The starting design was a 72-residue, four-helix minibinder modelled against a Paenibacillus phosphotransferase, or possibly one domain of it. Structures and changes in binding alike were computed, not measured.

Target sequence: MNIQNLPIEIKEHIGKVQKITFPKQGHTSTVAILDTCDQKYIIKKTENDLYNEWLSDEYQVLQYLYHTGLPVPKVYSFHREDTSRWLLMDYIDGISLREFLSKMPDLQSKEKAIFNFR

Starting binder sequence: DKLEREMRALKPYLKENGMAELADVIVAWRAAKIFLREGDEEAARKFIKEYLGRSDEEVEEMVESIKKVIAQ

In silico complex, binder last:
């Protein structure tokens, strides 16, 4: 991922990218922080059918939670290419998101509920 | 089976992708979509309620939002 490879729809939304930063990367997606004149953005790219579906699920949940009035990052664009998916969203400090989500129940034992529910 | 393997992989994926704090909500959303596509709305509601510990009203709101996404 580099600035020239960003989808044109995303470039049109955010304007000129002044700086791109790659935090520690996992194996399943590419994540970058995009600095513009106005604000920072997070962009994520996946290039695998399963991970593309999971990125779509992230987009849908963030949209849902945002519309319920919860202080989650705003999502701006979910762009589809032939083998890739792109998600553009607000940059958010992980501490702020974690403090918000600490009010949600811890459901670790509920992984068994998925398997037992059948 | 395929569903169980997918769900077991989803949570580590979300942690790696910076979404650890939303992982339970995303897992519930995806599982409920699968139940709704199979036509089992009761299973979707029960799973969200038990997995997330939400009220019946919150579960209904979430299910209705998932239905809208599926209809697209």
């Amino acid at each position: 991922m580099n600035i020239q490879n960003l989808p044109i729809e995303i470039k049109e939304h955010i304007g000129k990218v002044q700086k791109i930063t790659f935090p520690k990367q996992g194996h399943t997606s590419t994540v970058a922080i995009l600095d513009t004149c106005d604000q920072k953005y997070i962009i994520k790219k996946t290039e695998n059918d399963l991970y593309n579906e999971w990125l779509s699920d992230e987009y849908q949940v963030l949209q849902y939670l945002y519309h319920t009035g919860l202080p989650v990052p705003k999502v701006y664009s979910f762009h589809r290419e032939d083998t890739s998916r792109w998600l553009l969203m607000d940059y958010i400090d992980g501490i702020s998101l974690r403090e918000f989500l600490s009010k949600m129940p811890d459901l670790q034992s509920k992984e068994k509920a998925i398997f037992n529910f059948r | 089976d395929k569903l169980e393997r997918e769900m077991r992989a989803l949570k580590p994926y979300l942690k790696e992708n910076g979404m650890a704090e939303l992982a339970d909500v995303i897992v519930a959303w995806r599982a409920a979509k699968i139940f709704l596509r199979e036509g089992d709305e009761e299973a979707a509601r029960k799973f969200i309620k038990e997995y997330l510990g939400r009220s019946d009203e919150e579960v209904e709101e979430m299910v209705e939002s998932i239905k809208k996404v599926i209809a697209q």

The binder's first two helices made most of the contacts. On helix 1, L10 and Y13 lay against target W54, and N17 hydrogen-bonded to target S29. On helix 2, L22, V25, I26 and W29 covered target V61, L62, Y64 and L65, while R30 and K33 formed salt bridges with target D57. Each candidate carried several replacements in the binder and was compared with the parent, the best design up to that point.

W29F/E58Q underperformed badly in silico. Binder W29 had rested against target Q60, V61 and Y64 and hydrogen-bonded to Q60, whereas binder E58 only grazed Y64. Phenylalanine is smaller than tryptophan and lacks its ring NH, a plausible reason for the loss, but the candidate could not be placed reliably on the target.

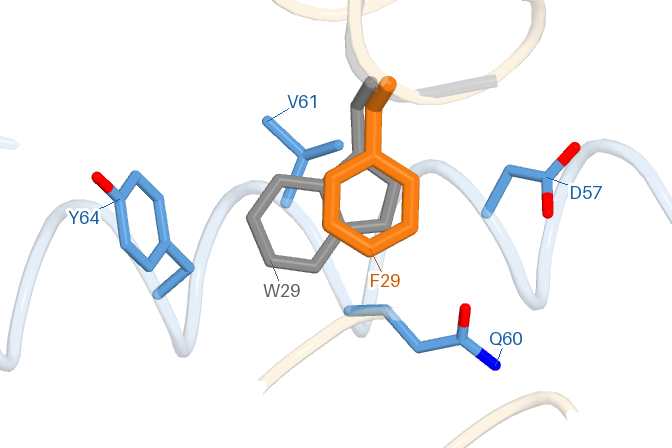
W29F beside target D57, Q60, V61 and Y64, with the old side chain gray, the new one orange and target residues blue. In every panel, a dashed line is a polar contact in that particular model; the discussion ignores those that don't recur across predictions.

W29F/Y51I was inferior by the score. Besides losing the same tryptophan, it gave up binder Y51 on helix 3, which had leaned on target K110 and I114. Again no dependable pose emerged. The shared replacement cast suspicion on W29F, although it was never tested alone.

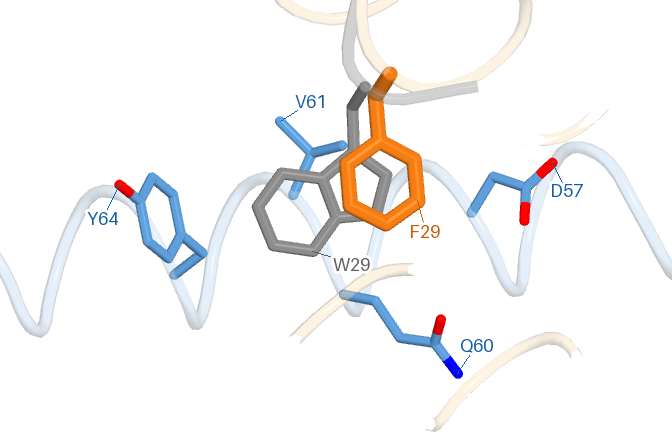
W29F with target D57, Q60, V61 and Y64.

K33Y/L52E was predicted to be severely damaging. Binder K33 had paired with target D57 and hydrogen-bonded to Q60, and tyrosine cannot supply that positive charge. Binder L52 had only brushed target P105 and K110, though a glutamate there might disturb the binder's own packing. The binding mode was left uncertain.

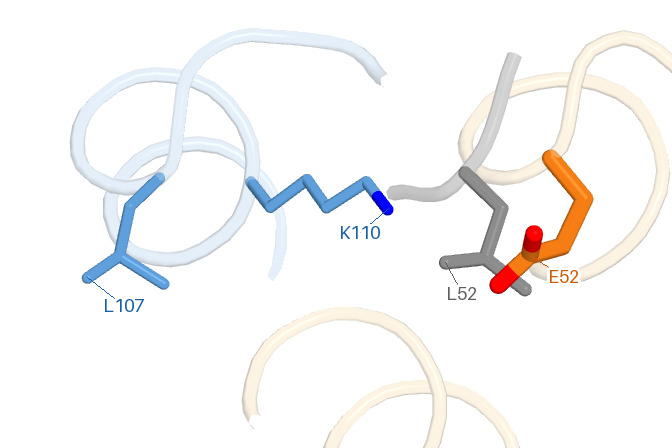
L52E near target L107 and K110.

With L3Q/E6D/K33E, the modelled interface deteriorated sharply and had no trustworthy arrangement. Binder L3 had touched target R118, and aspartate at position 6 retained a negative charge that had been close to target E53. K33E put an acid where the partner of target D57 had been, so repulsion was a likely contributor.

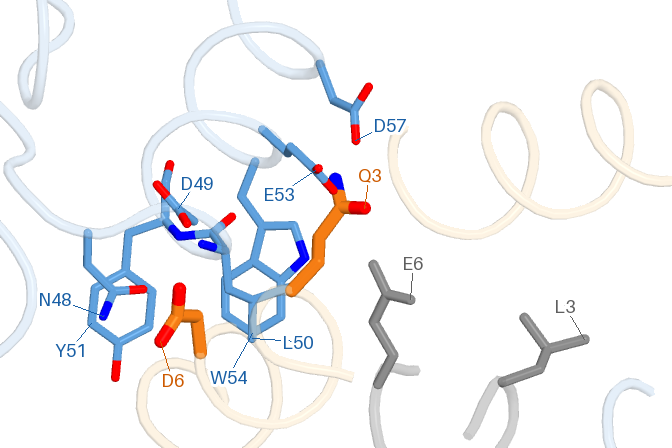
L3Q and E6D laid onto the parent's pose, near target L50, Y51, E53, W54 and D57.

R8W/E50W/V69N was expected to hurt binding. Binder R8 had lain against target F115, but W8 found no lasting contact. W50 met target F117 in place of a backbone hydrogen bond to K110, and N69 added a hydrogen bond to target Q60. The binder shifted and its K46 left F117; the new contacts apparently did not make up for the losses.

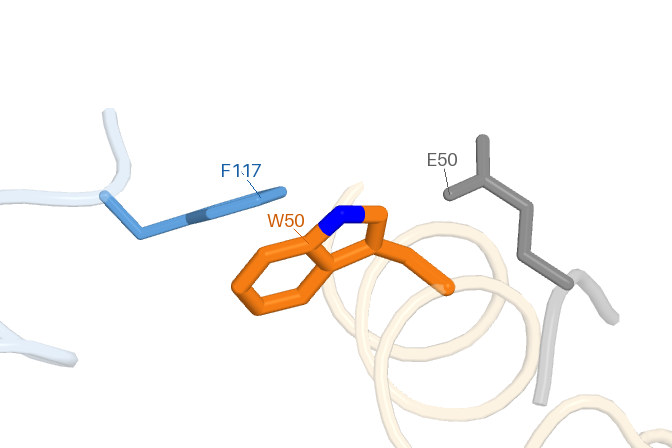
E50W by target F117, with the old binder laid onto the new pose.

D24V/M62W proved far inferior by the score. Binder D24 had contacted target L107, and M62 on helix 4 had rested on target Y64. A rigid tryptophan may not fit where flexible methionine did, but without a credible pose the cause stayed open.

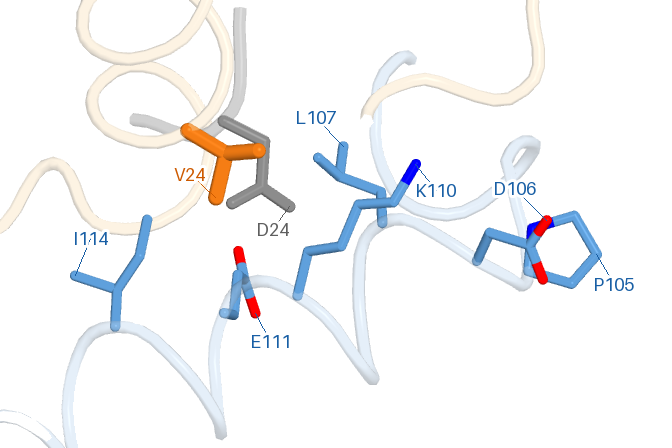
D24V near target P105, D106, L107, K110, E111 and I114.

L22S/S65Q underperformed the parent in silico. Binder L22 had packed against target L62, whereas the small, polar serine hardly reached L62 and L65. Binder Q65 kept the contact with target Y64. The pose moved, shedding contacts with target T28, F115 and F117. Poorer coverage of the two leucines was a reasonable explanation.

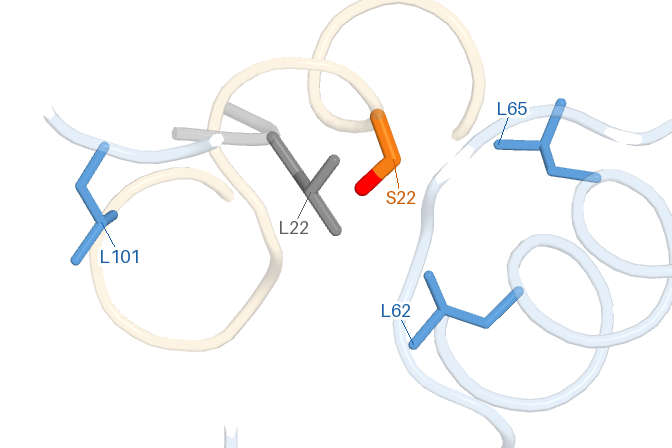
L22S with target L62, L65 and L101.

R8Q/L22Y/E61R outperformed the parent in silico and took its place. Binder Y22 kept target L62 and extended to L65, V72 and P73, a nonpolar patch suited to a broad ring. Q8 gave up the contact with target F115, and R61, like the glutamate before it, only skimmed Y64. The binder shifted, with its E16 easing off target T28 and its F47 off I114. The tyrosine seemed the likeliest source of the gain, though all three replacements were carried forward.

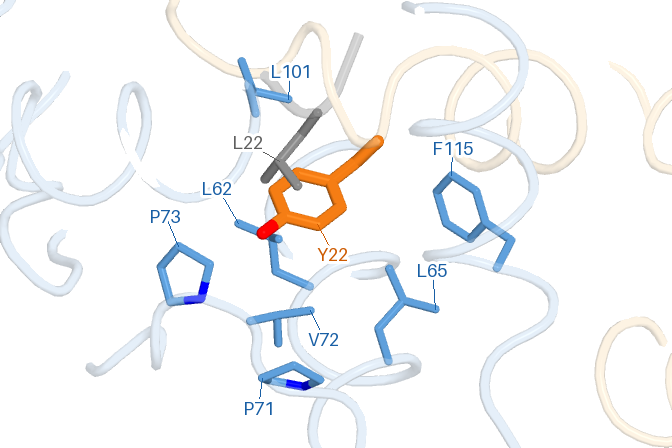
L22Y among target L62, L65, P71, V72 and P73.

Y22L/K46R was predicted to be damaging. Back at leucine, binder position 22 held only target L62, while neither residue at position 46 had a stable target contact. In the shifted pose, binder Y13 gained a hydrogen bond to target E58 and binder E6 lost one to W54. This near-reversal strengthened the case for tyrosine at 22.

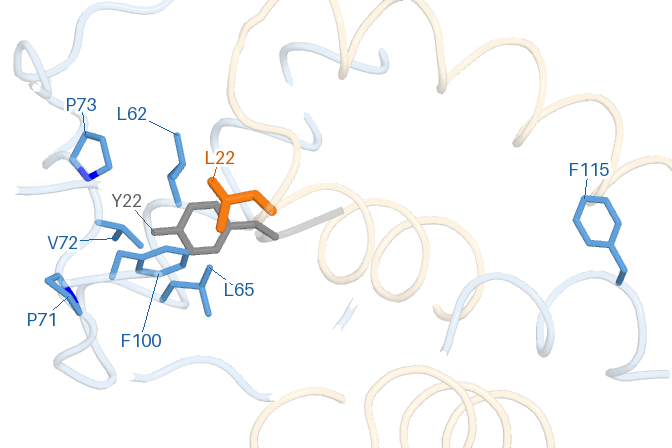
Y22L with target L62, L65, P71, V72 and P73.

The modelled interface deteriorated with A9M/L10I/M19N. Binder M9 gained contacts with target L50, Y51 and W54, but I10 lay against I114 instead of W54. Binder M19 had covered target E58 and L62, whereas N19 merely grazed R98. The binder moved, and its N17 lost hydrogen bonds to target S29 and K44. Added packing at one site seemingly could not offset these losses.

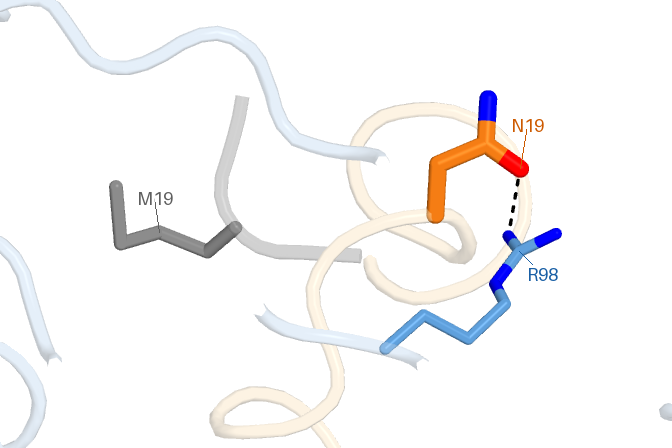
M19N near target R98, with the old binder laid onto the new pose.

R5E/S55P/K68R was expected to hurt considerably. None of these binder positions held a persistent target contact before or after. The pose shifted, bringing binder I26 onto target W54 and breaking the E6 hydrogen bond to it. The contacts did not explain so large a drop; proline in the loop or the charge reversal may have acted indirectly.

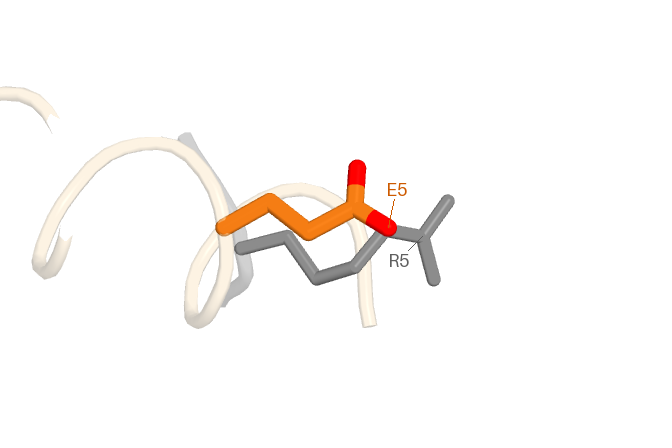
R5E, with the old binder laid onto the new pose and no target residue close enough to draw.

L10V/R30F/K33L fell far below the parent by the score. Binder R30 had bridged to target E53 and D57, and K33 to D57, so both positive charges facing this acidic patch became hydrocarbon. Valine also shortened the side chain that had met target W54. No convincing pose was found, consistent with a need for those salt bridges.

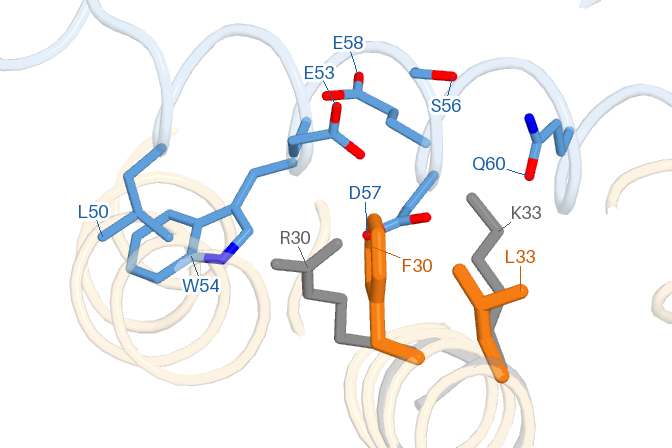
R30F and K33L laid onto the parent's pose, facing target E53, W54, D57 and Q60.

L10A/V69N was predicted to be highly damaging, although binder A10 still touched target W54 and N69 still touched Q60. Binder E6 lost its hold on W54 and K33 its hydrogen bond to Q60, while new bonds formed to target T28 and E58. Alanine probably covered the tryptophan less well, but V69N had also appeared in an earlier inferior candidate and could share the blame.

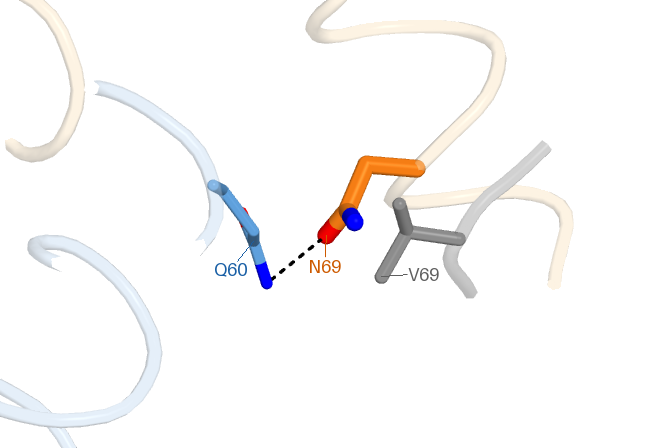
V69N beside target Q60.

E6K/L10K/E21A underperformed by a wide margin in silico. Binder E6 and L10 had both engaged target W54, and neither lysine kept a regular target contact. The binder adopted a different pose, with position 21 moving from the fringe of target L97 and L101 to that of L70. Losing the grip on W54 may have let it relocate.

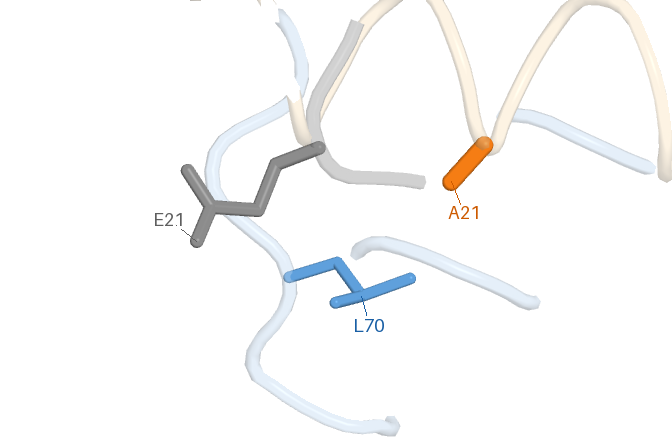
E21A near target L70, with the old binder laid onto the new pose.

L10M/E21Y was predicted to be tolerated, scoring about level with the parent, which was retained. Binder M10 stayed on target W54, as might be expected of another long, nonpolar side chain. Y21 settled against target L97, L101 and F117, and binder I26 gained D57, yet the extra packing brought no net benefit.

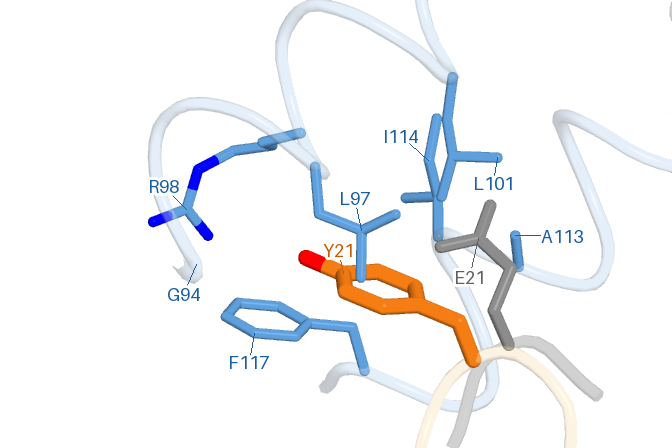
E21Y with target L97, R98, L101 and F117.

R54L/K68R was predicted to be advantageous and became the parent, with both replacements kept. Binder R54, in a loop, had no consistent target contact, but leucine there lay against target F115, a natural match for an aromatic ring. Position 68 remained uninvolved. The pose shifted, and binder R37 gained a salt bridge to target E53. The contacts pointed to R54L, though it was not isolated.

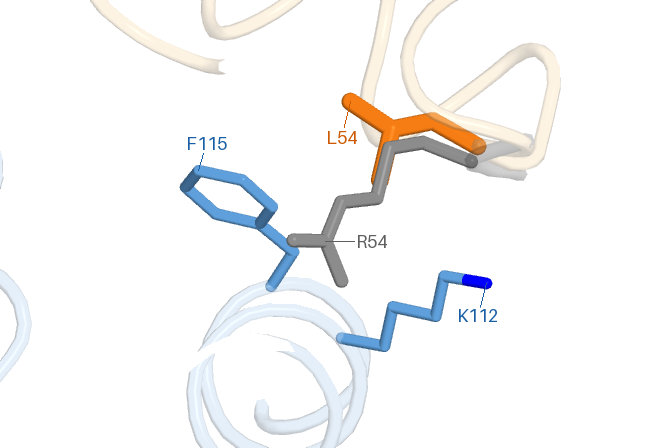
R54L near target K112 and F115, with the old binder laid onto the new pose.

N17T/S55T left the modelled interface about as good as before, and the parent stayed. Binder T17 kept the backbone hydrogen bond to target K44 but lost the bond to S29, and the pose shifted. Position 55 made no sustained contact either way. The S29 bond therefore appeared dispensable.

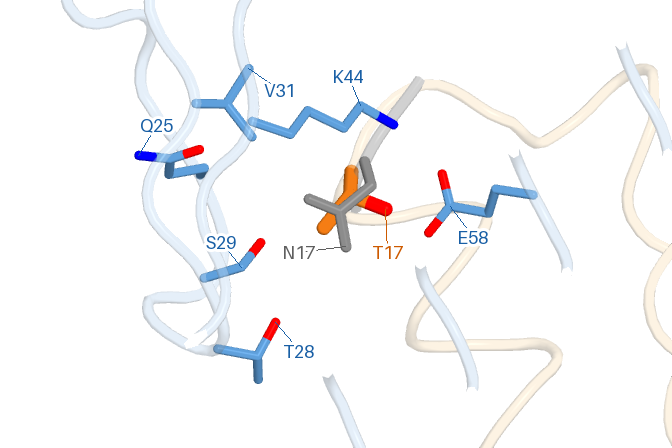
N17T with target T28, S29, V31 and K44.

E16T/W29M/K33N was markedly inferior by the score and yielded no reliable pose. Binder E16 had only skirted target G26 and T28, but W29 had spanned D57, Q60, V61 and Y64, and K33 had paired with D57. Methionine lacks the ring and its hydrogen-bond donor, and asparagine lacks the charge, so either loss could have mattered.

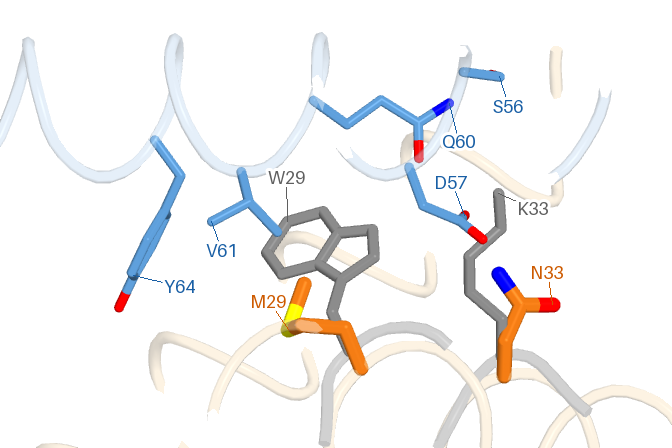
W29M and K33N laid onto the parent's pose, by target D57, Q60, V61 and Y64.

The best design overall carried R8Q/L22Y/R54L/E61R/K68R. It far outperformed the starting design in silico, and its interface was predicted with confidence.

Final binder sequence: DKLEREMQALKPYLKENGMAEYADVIVAWRAAKIFLREGDEEAARKFIKEYLGLSDEEVERMVESIKRVIAQ

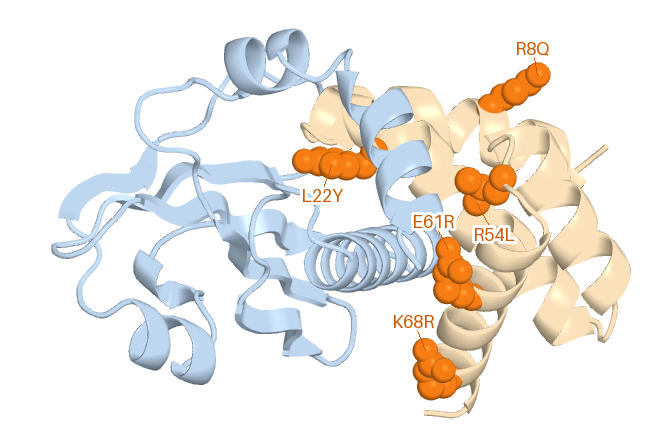
The final complex, with the target pale blue, the binder pale orange and the side chains that differ from the start as orange spheres.

Taken together, the predictions favored a binder that gripped the target helix running through W54, D57, Q60, V61 and Y64. Binder W29 sat at the center, offering both a broad ring and a hydrogen bond to Q60. Beside it, positive side chains at binder positions 30, 33 and 37 met target E53 and D57. Every candidate that replaced W29 or K33 lost a reliable pose, although each also carried other replacements.

Around that center, the predictions favored tyrosine at binder position 22 for the patch of target L62, L65, V72 and P73, with M19 nearby on L62, and leucine at binder position 54 for target F115. Target W54 was best served by leucine or methionine at binder position 10, flanked by E6 and Y13.

They disfavored candidates that removed or reversed the positive charges facing target D57, made binder positions 19 or 22 small and polar, or put a small, beta-branched or charged residue at 10. Extra contacts at binder positions 9, 21 and 50 came with no predicted net gain, and replacements away from the interface were not necessarily harmless.